# Reading an Ester Cyclase Surface Through Nanobody Replacements

The surface covered here is a mixed patch of ester cyclase from Tabrizicola sp. TH137: greasy side chains in the middle, exposed strand and loop backbone around them, and charged groups near the rim. The binder is a nanobody, which meets the patch mostly with its long third loop, CDR3.

Target sequence: MRIFYETFNQNDPNLLDQIIAEDWVHIPAGQGEEPGREGFKKMIPGFAATFADGNLVIEDIVQEGNKVAVRSTYTAKQIGPFAGFPAKGREFTIMTIDIHEFNEEGMVQTTWHLEDWLGGLFQMGAFEQ

Starting nanobody sequence: QVQLQESGGGSVQPGGSLTLSCAASGYTFSRYAMGWFRQAPGKENEGVAAITSSDGTTTYADSVKGRFTISRDNAKDTVYLRMNSLKPEDTAIYYCASDRVALLSPRNYDYWGQGTQVTVSS

Computed backbone of the complex, before any changes:
Amino acid sequence: MRIFYETFNQNDPNLLDQIIAEDWVHIPAGQGEEPGREGFKKMIPGFAATFADGNLVIEDIVQEGNKVAVRSTYTAKQIGPFAGFPAKGREFTIMTIDIHEFNEEGMVQTTWHLEDWLGGLFQMGAFEQ
Amino acid sequence: QVQLQESGGGSVQPGGSLTLSCAASGYTFSRYAMGWFRQAPGKENEGVAAITSSDGTTTYADSVKGRFTISRDNAKDTVYLRMNSLKPEDTAIYYCASDRVALLSPRNYDYWGQGTQVTVSS
């Protein structure tokens, strides 16, 4: 499970080859995200260009069967445009939650996810006049 | 450095019992799931039993249900596999492994022990 989160900390999309299935389903898909593992890997460079010094830390894991819920803390600095808002160079800290479902080969087949981007946008100064 | 060390392997007659131990060091044991795996000669590595870190929920391969029991002692940083009613087909090298997630798939485990031999023969 650690490798999924290290992908973002190392900005290395190829780490996903070790943990998510080729036909992995991302729910919801990001804006412009193509299906599957390769589609998600293409999003990683853009994320790295938007947020500097990203640190995604697993806080808690709850498992039932082949489903794993992960609560994480993401800290970064906005250095590129995000959600239509220009960068003000501010640091932010948000909670993220993922629910991963593993297949019988031990790869992640589906991930449901949510990040507190509204809280993040407030911290980034997006709504300041 | 994470280290896992198995012990308690040996030879036993069919119908006998053994308890394997795995001592862990170099990390926060209580935050990690543990699993037991085995590999018989000429066979692929297969999951035997796993136990979660969160609430100690256990999972077993169908071939060992009712005969094997996995347990953990977080005060001693140790996981156990109690094996009862042993059969010749249980003969294998047994490995303990550790990861954040308790699955019976060996691909998911970050840390592995060196193995201990269990032989069941008449």
């Amino acid at each position: 499970m650690r490798i999924f989160y290290e992908t973002f900390n190392q900005n290395d999309p190829n780490l996903l080859d070790q943990i998510i299935a080729e036909d992995w389903v991302h729910i919801p898909a990001g804006q412009g995200e193509e299906p599957g593992r390769e589609g998600f890997k293409k999003m990683i460079p853009g994320f790295a260009a938007t947020f500097a010094d990203g640190n995604l830390v697993i806080e808690d894991i709850v498992q039932e069967g082949n489903k794993v819920a992960v609560r994480s803390t993401y800290t970064a600095k906005q250095i590129g445009p995000f959600a239509g808002f220009p960068a003000k160079g501010r640091e932010f800290t948000i909670m993220t939650i993922d629910i991963h479902e593993f297949n019988e080969e031990g790869m992640v087949q589906t991930t449901w996810h949510l990040e507190d981007w509204l809280g993040g946008l407030f911290q980034m100064g997006a709504f300041e006049q | 450095q994470v280290q896992l060390q198995e012990s308690g392997g040996g030879s036993v007659q069919p119908g006998g019992s053994l308890t394997l131990s795995c001592a862990a060091s170099g990390y926060t044991f209580s935050r990690y799931a543990m699993g037991w795996f085995r590999q018989a000669p000429g066979k692929e590595n297969e999951g035997v039993a796993a136990i979660t870190s969160s609430d100690g929920t256990t999972t077993y391969a169908d071939s060992v249900k009712g005969r094997f029991t996995i347990s953990r002692d977080n005060a001693k940083d140790t996981v156990y596999l109690r094996m009862n009613s042993l059969k010749p087909e249980d003969t294998a090298i047994y490995y303990c492994a550790s990861d954040r997630v308790a699955l019976l798939s060996p691909r998911n485990y970050d840390y592995w022990g060196q193995g201990t031999q269990v032989t069941v023969s008449s």

Numbering runs sequentially along each chain. On the target, M1, I61, V68 and F102 supply the greasy surface, Q63 and the E105–G106 stretch offer backbone, and R2 brings positive charge. In the starting design, binder residues R100, V101 and L103 cover the greasy part, A102 pairs with Q63 through its backbone, S105, R107 and N108 reach the E105–G106 loop, and D110 forms a salt bridge with R2.

The labels below come from computed structures and predicted interface rankings, not from measured affinities. Each step is compared with the running best, which is the starting design at first.

## 1. D99→N and N108→T

Both binder residues sit in CDR3. D99 lies near the target's M1 without a firm contact, while the N108 side chain hydrogen-bonds to the backbone of G106 and rests against it. Is binding lost with D99→N plus N108→T?

Prediction: Yes, binding is expected to decline by a large margin, and the running best stays as it is. The model settles on no reliable placement for the variant, so there are no new contacts to explain the drop. One replacement removes a negative charge and the other shortens a polar side chain, but their effects cannot be separated.

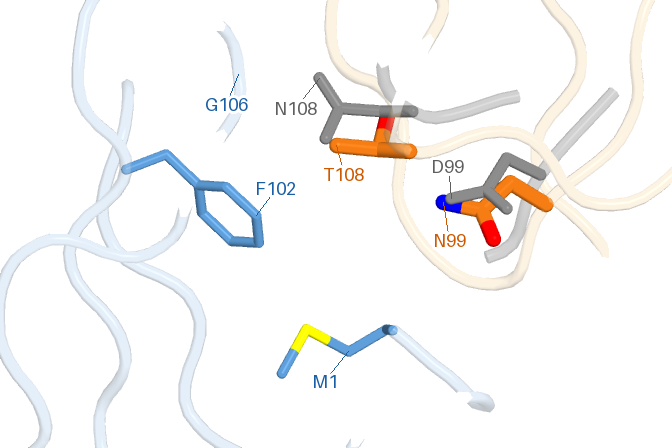
Close-up of N108→T and D99→N, with the old side chains in gray, the new ones in orange and target residues M1, F102 and G106 in blue. These views use one predicted model apiece and draw its polar contacts as dashes; some don't hold up in repeat predictions, and the text doesn't count them.

## 2. A102→S and D110→Y

A102, in mid-CDR3, hydrogen-bonds to the target's Q63 through its own backbone. D110, near the loop's end, holds R2 in a salt bridge. Should A102→S together with D110→Y be avoided?

Prediction: Yes, binding is predicted to drop, and the pair is set aside. Again no dependable pose emerges. Tyrosine carries no negative charge to pair with R2, which may contribute, though the serine could matter too.

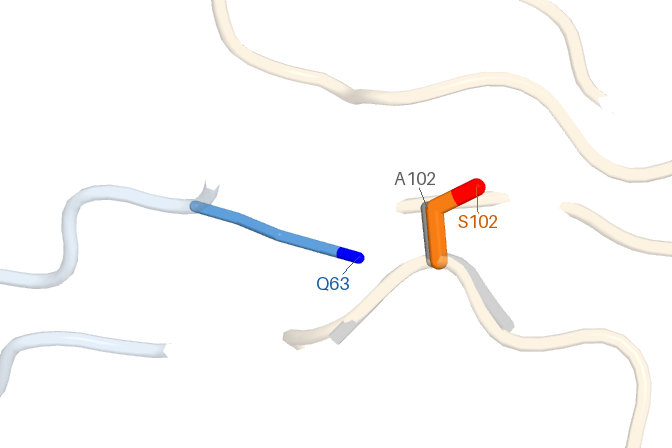
Close-up of A102→S, with target residue Q63 drawn.

## 3. A33→G

A33 belongs to CDR1 and has no lasting contact with the target. Does A33→G improve complementarity at the interface with the target?

Prediction: Yes, binding is predicted to improve, and A33→G is carried forward into the running best. G33 does not touch the target either. The changes appear in CDR2, where T52 now rests against Q63 and the S54 side chain hydrogen-bonds to Q63's backbone. N108 no longer presses on G106 but keeps its hydrogen bond. Perhaps the smaller, more flexible glycine lets the neighbouring loops settle differently; the contacts do not prove it.

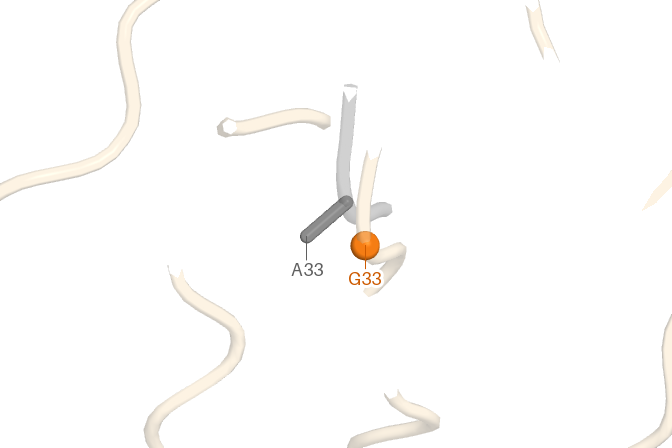
Close-up of A33→G, where no target residue is close enough to be drawn.

## 4. S105→G

The side chain of S105, in CDR3, hydrogen-bonds to the backbone of the target's E105. Is binding lost with S105→G?

Prediction: Yes, binding is predicted to decline, and S105 stays. G105 makes no lasting contact, and nearby R107 also loses its hydrogen bond to E105 and its contact with M107. The likely reason is simple: glycine has no side chain with which to replace the lost hydrogen bond.

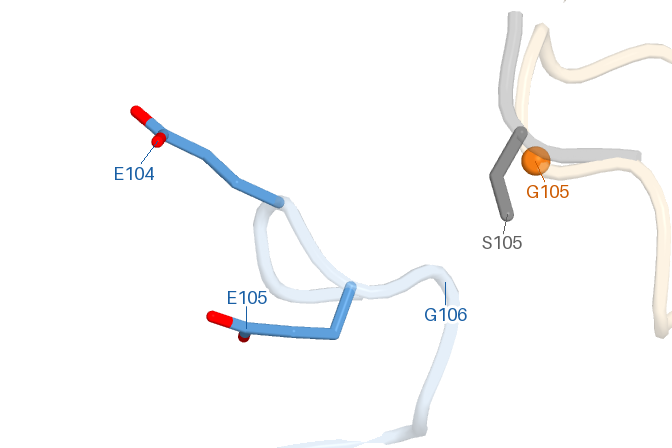
Close-up of S105→G, with target residues E104, E105 and G106 drawn.

## 5. R107→I and N108→Y

These CDR3 neighbours both work on the target's E105–M107 stretch. R107 hydrogen-bonds to the backbone of E105 and lies against M107; N108 hydrogen-bonds to the backbone of G106. Should R107→I with N108→Y be avoided?

Prediction: Yes, the modelled binding drops, and neither replacement is kept. This happens despite more greasy contact: I107 touches I3 and Q18, while Y108 covers M1, I19, F102 and G106 and retains the hydrogen bond to G106. The hydrogen bonds from R107 and S105 to E105 disappear. Added bulk may not repay that lost polar contact, but the pair leaves the blame shared.

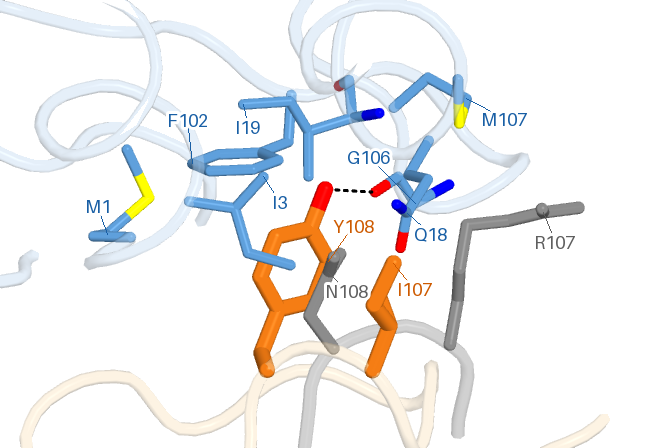
Close-up of N108→Y and R107→I, with target residues M1, I3, Q18, I19, F102, G106 and M107 drawn.

## 6. R100→Y

R100, early in CDR3, lies against the target's I61. Does R100→Y improve complementarity at the interface with the target?

Prediction: Yes, binding is predicted to improve, and Y100 joins G33 in the running best. Y100 covers both I58 and I61. Elsewhere, the R31 side chain gains hydrogen bonds to the backbones of I58 and E59, and D99 gains one to the backbone of M1, while R107 loses its bond to E105. A broad aromatic ring probably suits the two isoleucines better than a charged arginine does.

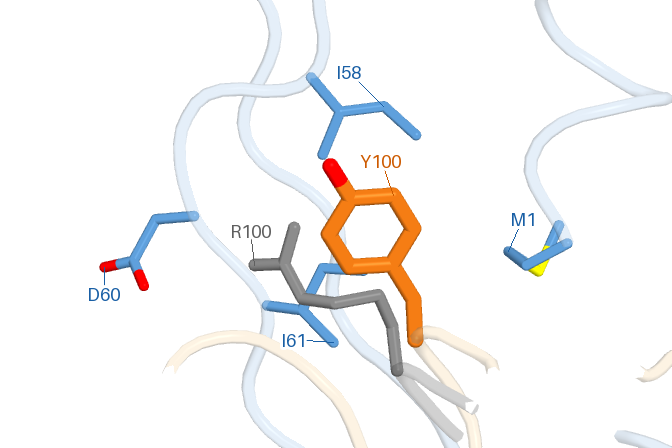
Close-up of R100→Y, with target residues M1, I58, D60 and I61 drawn.

## 7. L103→F

L103, in CDR3, nestles against the target's F102. Is binding lost with L103→F?

Prediction: Yes, binding is predicted to decline, and L103 remains. F103 still meets F102 and adds contact with N66, so contact alone does not explain the result. The ring may simply be too bulky for a spot that leucine fills.

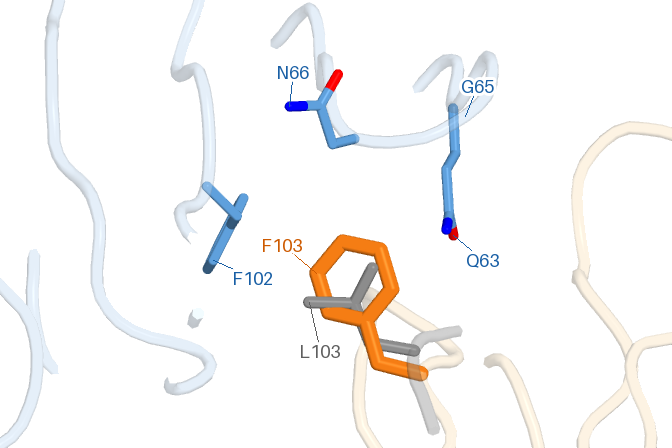
Close-up of L103→F, with target residues Q63, G65, N66 and F102 drawn.

## 8. L103→G and Y111→L

The same leucine is replaced again, this time alongside Y111, whose side chain hydrogen-bonds to the target's R2. Should L103→G with Y111→L be avoided?

Prediction: Yes, binding is predicted to fall sharply, and the running best is unchanged. The model offers no trustworthy pose. Glycine gives up the greasy side chain facing F102, and leucine cannot hydrogen-bond to R2; either loss could matter, and this step cannot tell them apart.

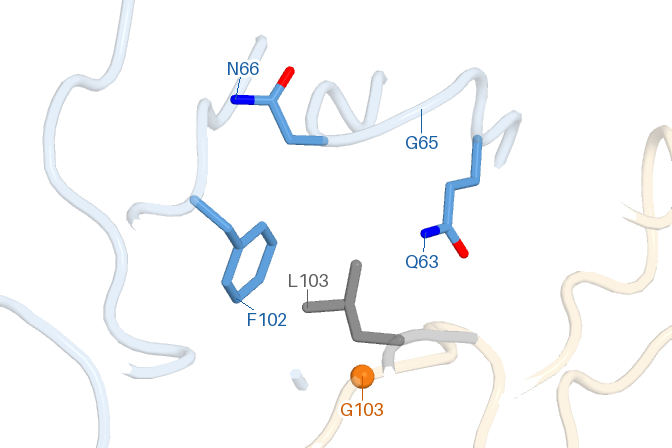
Close-up of L103→G, with target residues Q63, G65, N66 and F102 drawn.

## 9. T52→I and N108→A

T52, in CDR2, touches the target's Q63. N108, in CDR3, leans on I19 and hydrogen-bonds to the backbone of G106. Do T52→I and N108→A improve complementarity at the interface with the target?

Prediction: No, binding is expected to be about the same, so the running best keeps T52 and N108. I52 still touches Q63, while A108 is left with only a marginal approach to M1. The hydrogen bond to G106 may be worth little here, or the isoleucine may offset its loss.

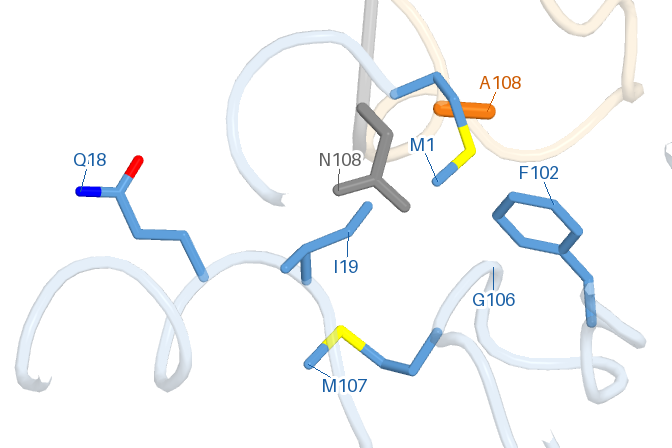
Close-up of N108→A, with target residues M1, Q18, I19, F102, G106 and M107 drawn.

## 10. T52→Q and R107→D

T52 touches Q63 of the target from CDR2, and R107 touches M107 from CDR3. Is binding lost with T52→Q plus R107→D?

Prediction: Yes, a large loss is predicted, and both original residues stay. No reliable pose remains to compare. Aspartate reverses the charge of R107 close to the target's acidic E105, a plausible source of repulsion, though the glutamine is not cleared of blame.

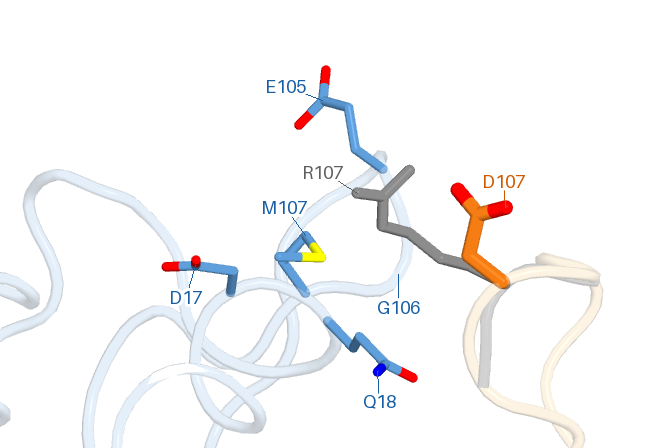
Close-up of R107→D, laid onto the earlier design's pose, with target residues D17, Q18, E105, G106 and M107 drawn.

## 11. S54→R and D99→L

Both old side chains hydrogen-bond to target backbone: S54, in CDR2, to Q63, and D99, in CDR3, to M1. Should S54→R with D99→L be avoided?

Prediction: Yes, binding is predicted to drop heavily, and the pair is not carried forward. The variant has no confidently modelled placement. Leucine cannot make D99's hydrogen bond, and arginine is far larger than serine; the two effects remain tangled.

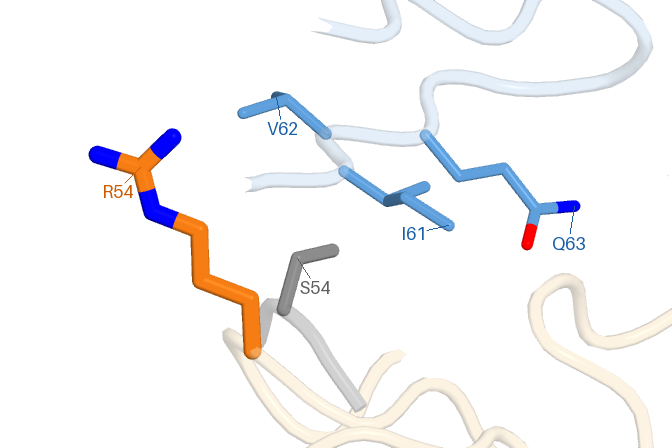
Close-up of S54→R, with target residues I61, V62 and Q63 drawn.

## 12. L103→G

Here L103, the CDR3 residue resting on the target's F102, is replaced on its own. Does L103→G improve complementarity at the interface with the target?

Prediction: No, binding is predicted to worsen greatly, and L103 stays. Once more, no pose is reliable. Because Y111 is untouched, this step shows that the glycine alone is enough for a large predicted loss. Losing the greasy side chain opposite F102 is the probable reason.

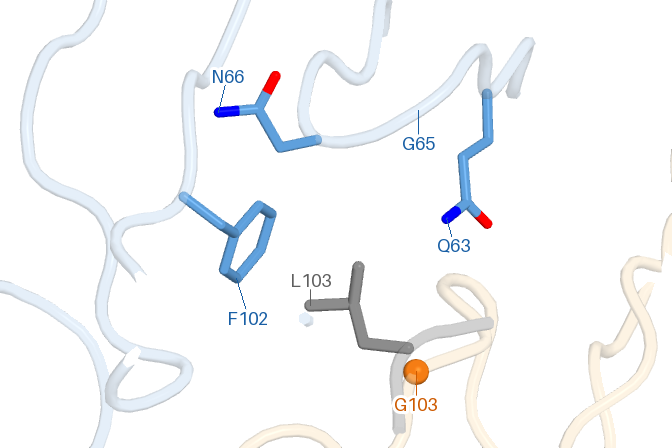
Close-up of L103→G, with target residues Q63, G65, N66 and F102 drawn.

## 13. Y100→G

Y100 covers the target's I58 and I61 from CDR3. Is binding lost with Y100→G?

Prediction: Yes, binding is predicted to decline severely, and Y100 is retained. G100 only comes near I61. R107 regains its hydrogen bond to E105, and both R107 and N108 now press on G106, yet these gains do not rescue the prediction. Without the ring, the isoleucines probably lose much of their greasy cover.

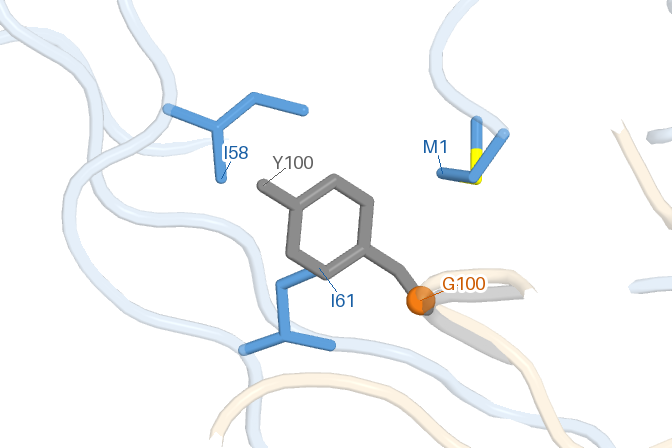
Close-up of Y100→G, with target residues M1, I58 and I61 drawn.

## 14. V101→L

V101, in CDR3, sits among M1, V68 and F102 of the target. Should V101→L be avoided?

Prediction: Yes, a large drop in binding is predicted, and V101 stays. L101 reaches the same three residues, and R107 gains contacts with E105 and G106. However, R31 loses its hydrogen bonds to I58 and E59, and D99 loses the one to M1. Leucine's extra size may push the surrounding loops out of place.

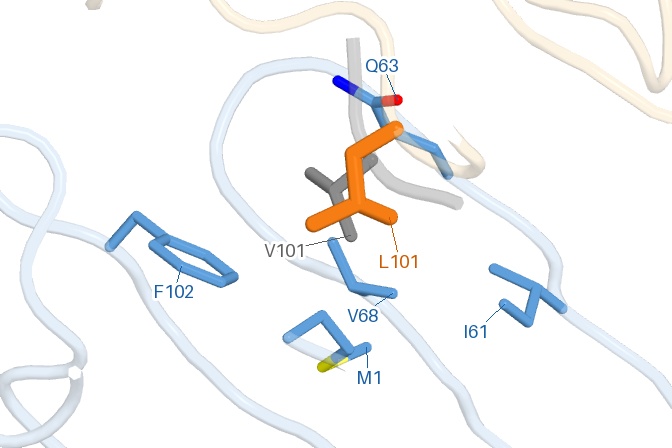
Close-up of V101→L, with target residues M1, I61, Q63, V68 and F102 drawn.

## 15. V101→T and D110→E

V101 again fills the space by M1, V68 and F102, while D110 keeps its salt bridge with the target's R2. Do V101→T and D110→E improve complementarity at the interface with the target?

Prediction: No, binding is predicted to worsen, and the running best holds. T101 loses F102. E110 preserves the salt bridge, Y32 adds a hydrogen bond to R2, and R107 gains contacts with E105 and G106, but D99 loses its bond to M1. Threonine is more polar than valine and may suit this greasy spot less, although the glutamate could also play a part.

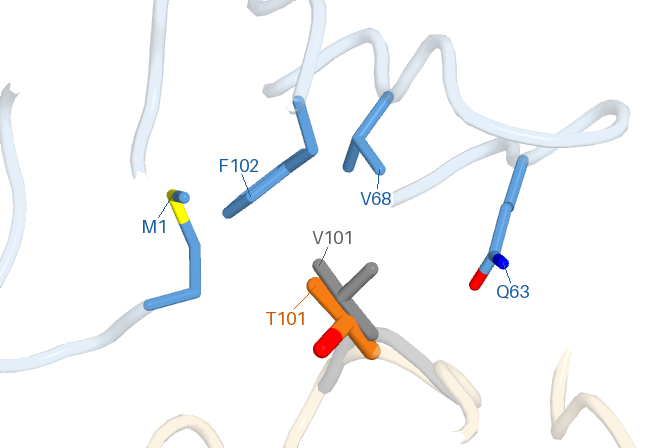
Close-up of V101→T, with target residues M1, Q63, V68 and F102 drawn.

## 16. N108→F

N108 leans on the target's I19 and hydrogen-bonds to the backbone of G106. Is binding lost with N108→F?

Prediction: Yes, binding is predicted to decline, and N108 remains. F108 lies against E105, G106 and M107 but cannot make the old side chain's hydrogen bond. S105 also loses its bond to E105, and R107 its contact with M107. The bulky ring probably crowds out its polar neighbours.

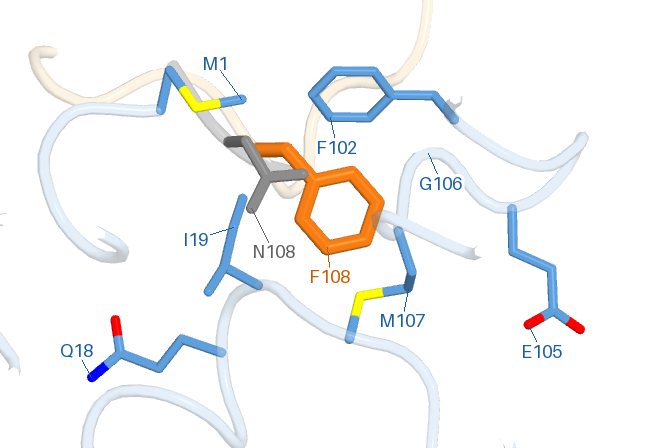
Close-up of N108→F, with target residues M1, Q18, I19, F102, E105, G106 and M107 drawn.

## 17. Y100→Q

Y100 still covers I58 and I61 on the target. Should Y100→Q be avoided?

Prediction: Yes, binding is predicted to drop, and Y100 stays. Q100 keeps only I61, while the hydrogen bonds from R31 to I58 and from D99 to M1 vanish. Glutamine is polar and lacks a ring, so it is likely a poorer cover for isoleucines.

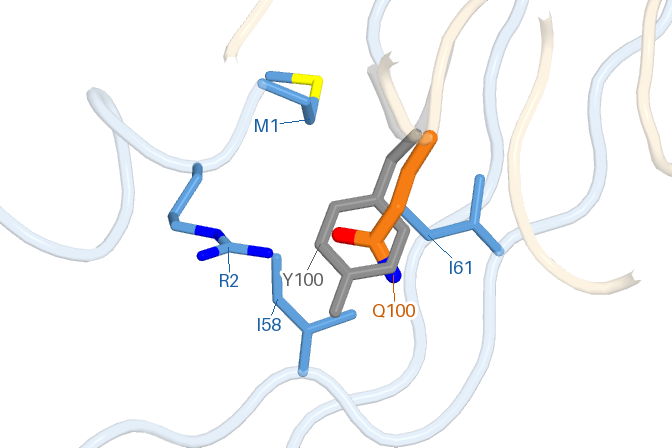
Close-up of Y100→Q, with target residues M1, R2, I58 and I61 drawn.

## 18. D99→G and S105→K

In CDR3, the D99 side chain hydrogen-bonds to the backbone of the target's M1, and the S105 side chain does the same with E105. Do D99→G and S105→K improve complementarity at the interface with the target?

Prediction: Yes, binding is predicted to improve, and both replacements enter the running best. G99 makes no lasting contact, but K105 lies along E105 and G106. R107 now hydrogen-bonds to the backbones of Q18 and E105 and touches G106. Lysine's positive charge probably suits acidic E105, though the pair leaves the glycine's share unknown.

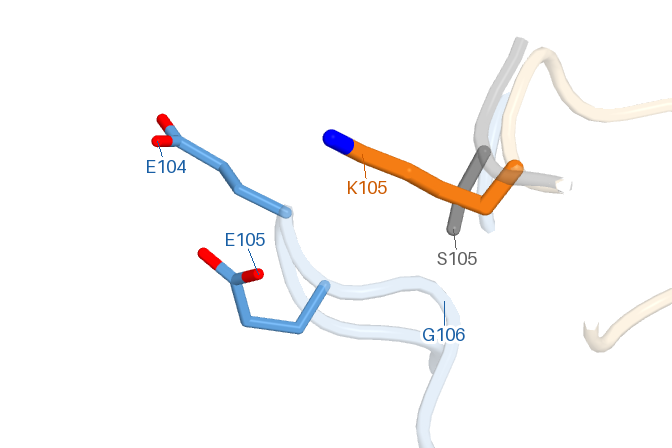
Close-up of S105→K, with target residues E104, E105 and G106 drawn.

## What this target wants from a binder

The overall best is the design from step 18, which combines A33→G, R100→Y, D99→G and S105→K. It is predicted to be far better than the starting design.

Final nanobody sequence: QVQLQESGGGSVQPGGSLTLSCAASGYTFSRYGMGWFRQAPGKENEGVAAITSSDGTTTYADSVKGRFTISRDNAKDTVYLRMNSLKPEDTAIYYCASGYVALLKPRNYDYWGQGTQVTVSS

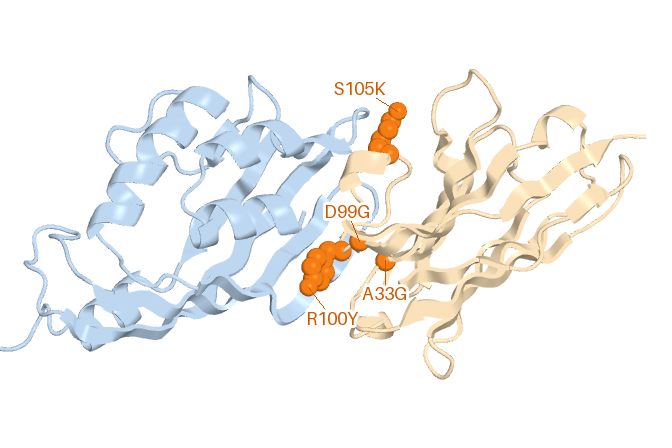
The whole final complex, with the target in pale blue, the binder in pale orange and the side chains that differ from the start as orange spheres.

The predictions favor a greasy core of closely fitted side chains. Position 100 wants an aromatic ring over I58 and I61: tyrosine outranks arginine, glutamine and glycine. Position 103 wants leucine against F102, since phenylalanine is predicted to be worse and glycine much worse. Position 101 wants compact valine beside M1, V68 and F102; leucine alone is strongly disfavored, and threonine fares worse in a pair.

Around that core, the predictions favor polar and positive groups facing the E105–G106 loop. At position 105, glycine is a poor choice, while lysine appears in the best design, albeit introduced with G99. Keeping arginine at 107 looks prudent, because isoleucine and aspartate both appear in losing pairs. At 108, phenylalanine is disfavored, but alanine is tolerated alongside I52, so asparagine's hydrogen bond may not be essential.

Some advice stays tentative. An acidic residue at 110 can pair with R2, yet neither replacement there was tried alone. D99 is evidently dispensable when K105 is present, though asparagine and leucine at 99 both occur in pairs with large predicted losses. At 33, glycine helps without touching the target, a reminder that loop support can matter too. Above all, the predictions warn against stripping side chains from the core, or adding bulk there merely to gain contact.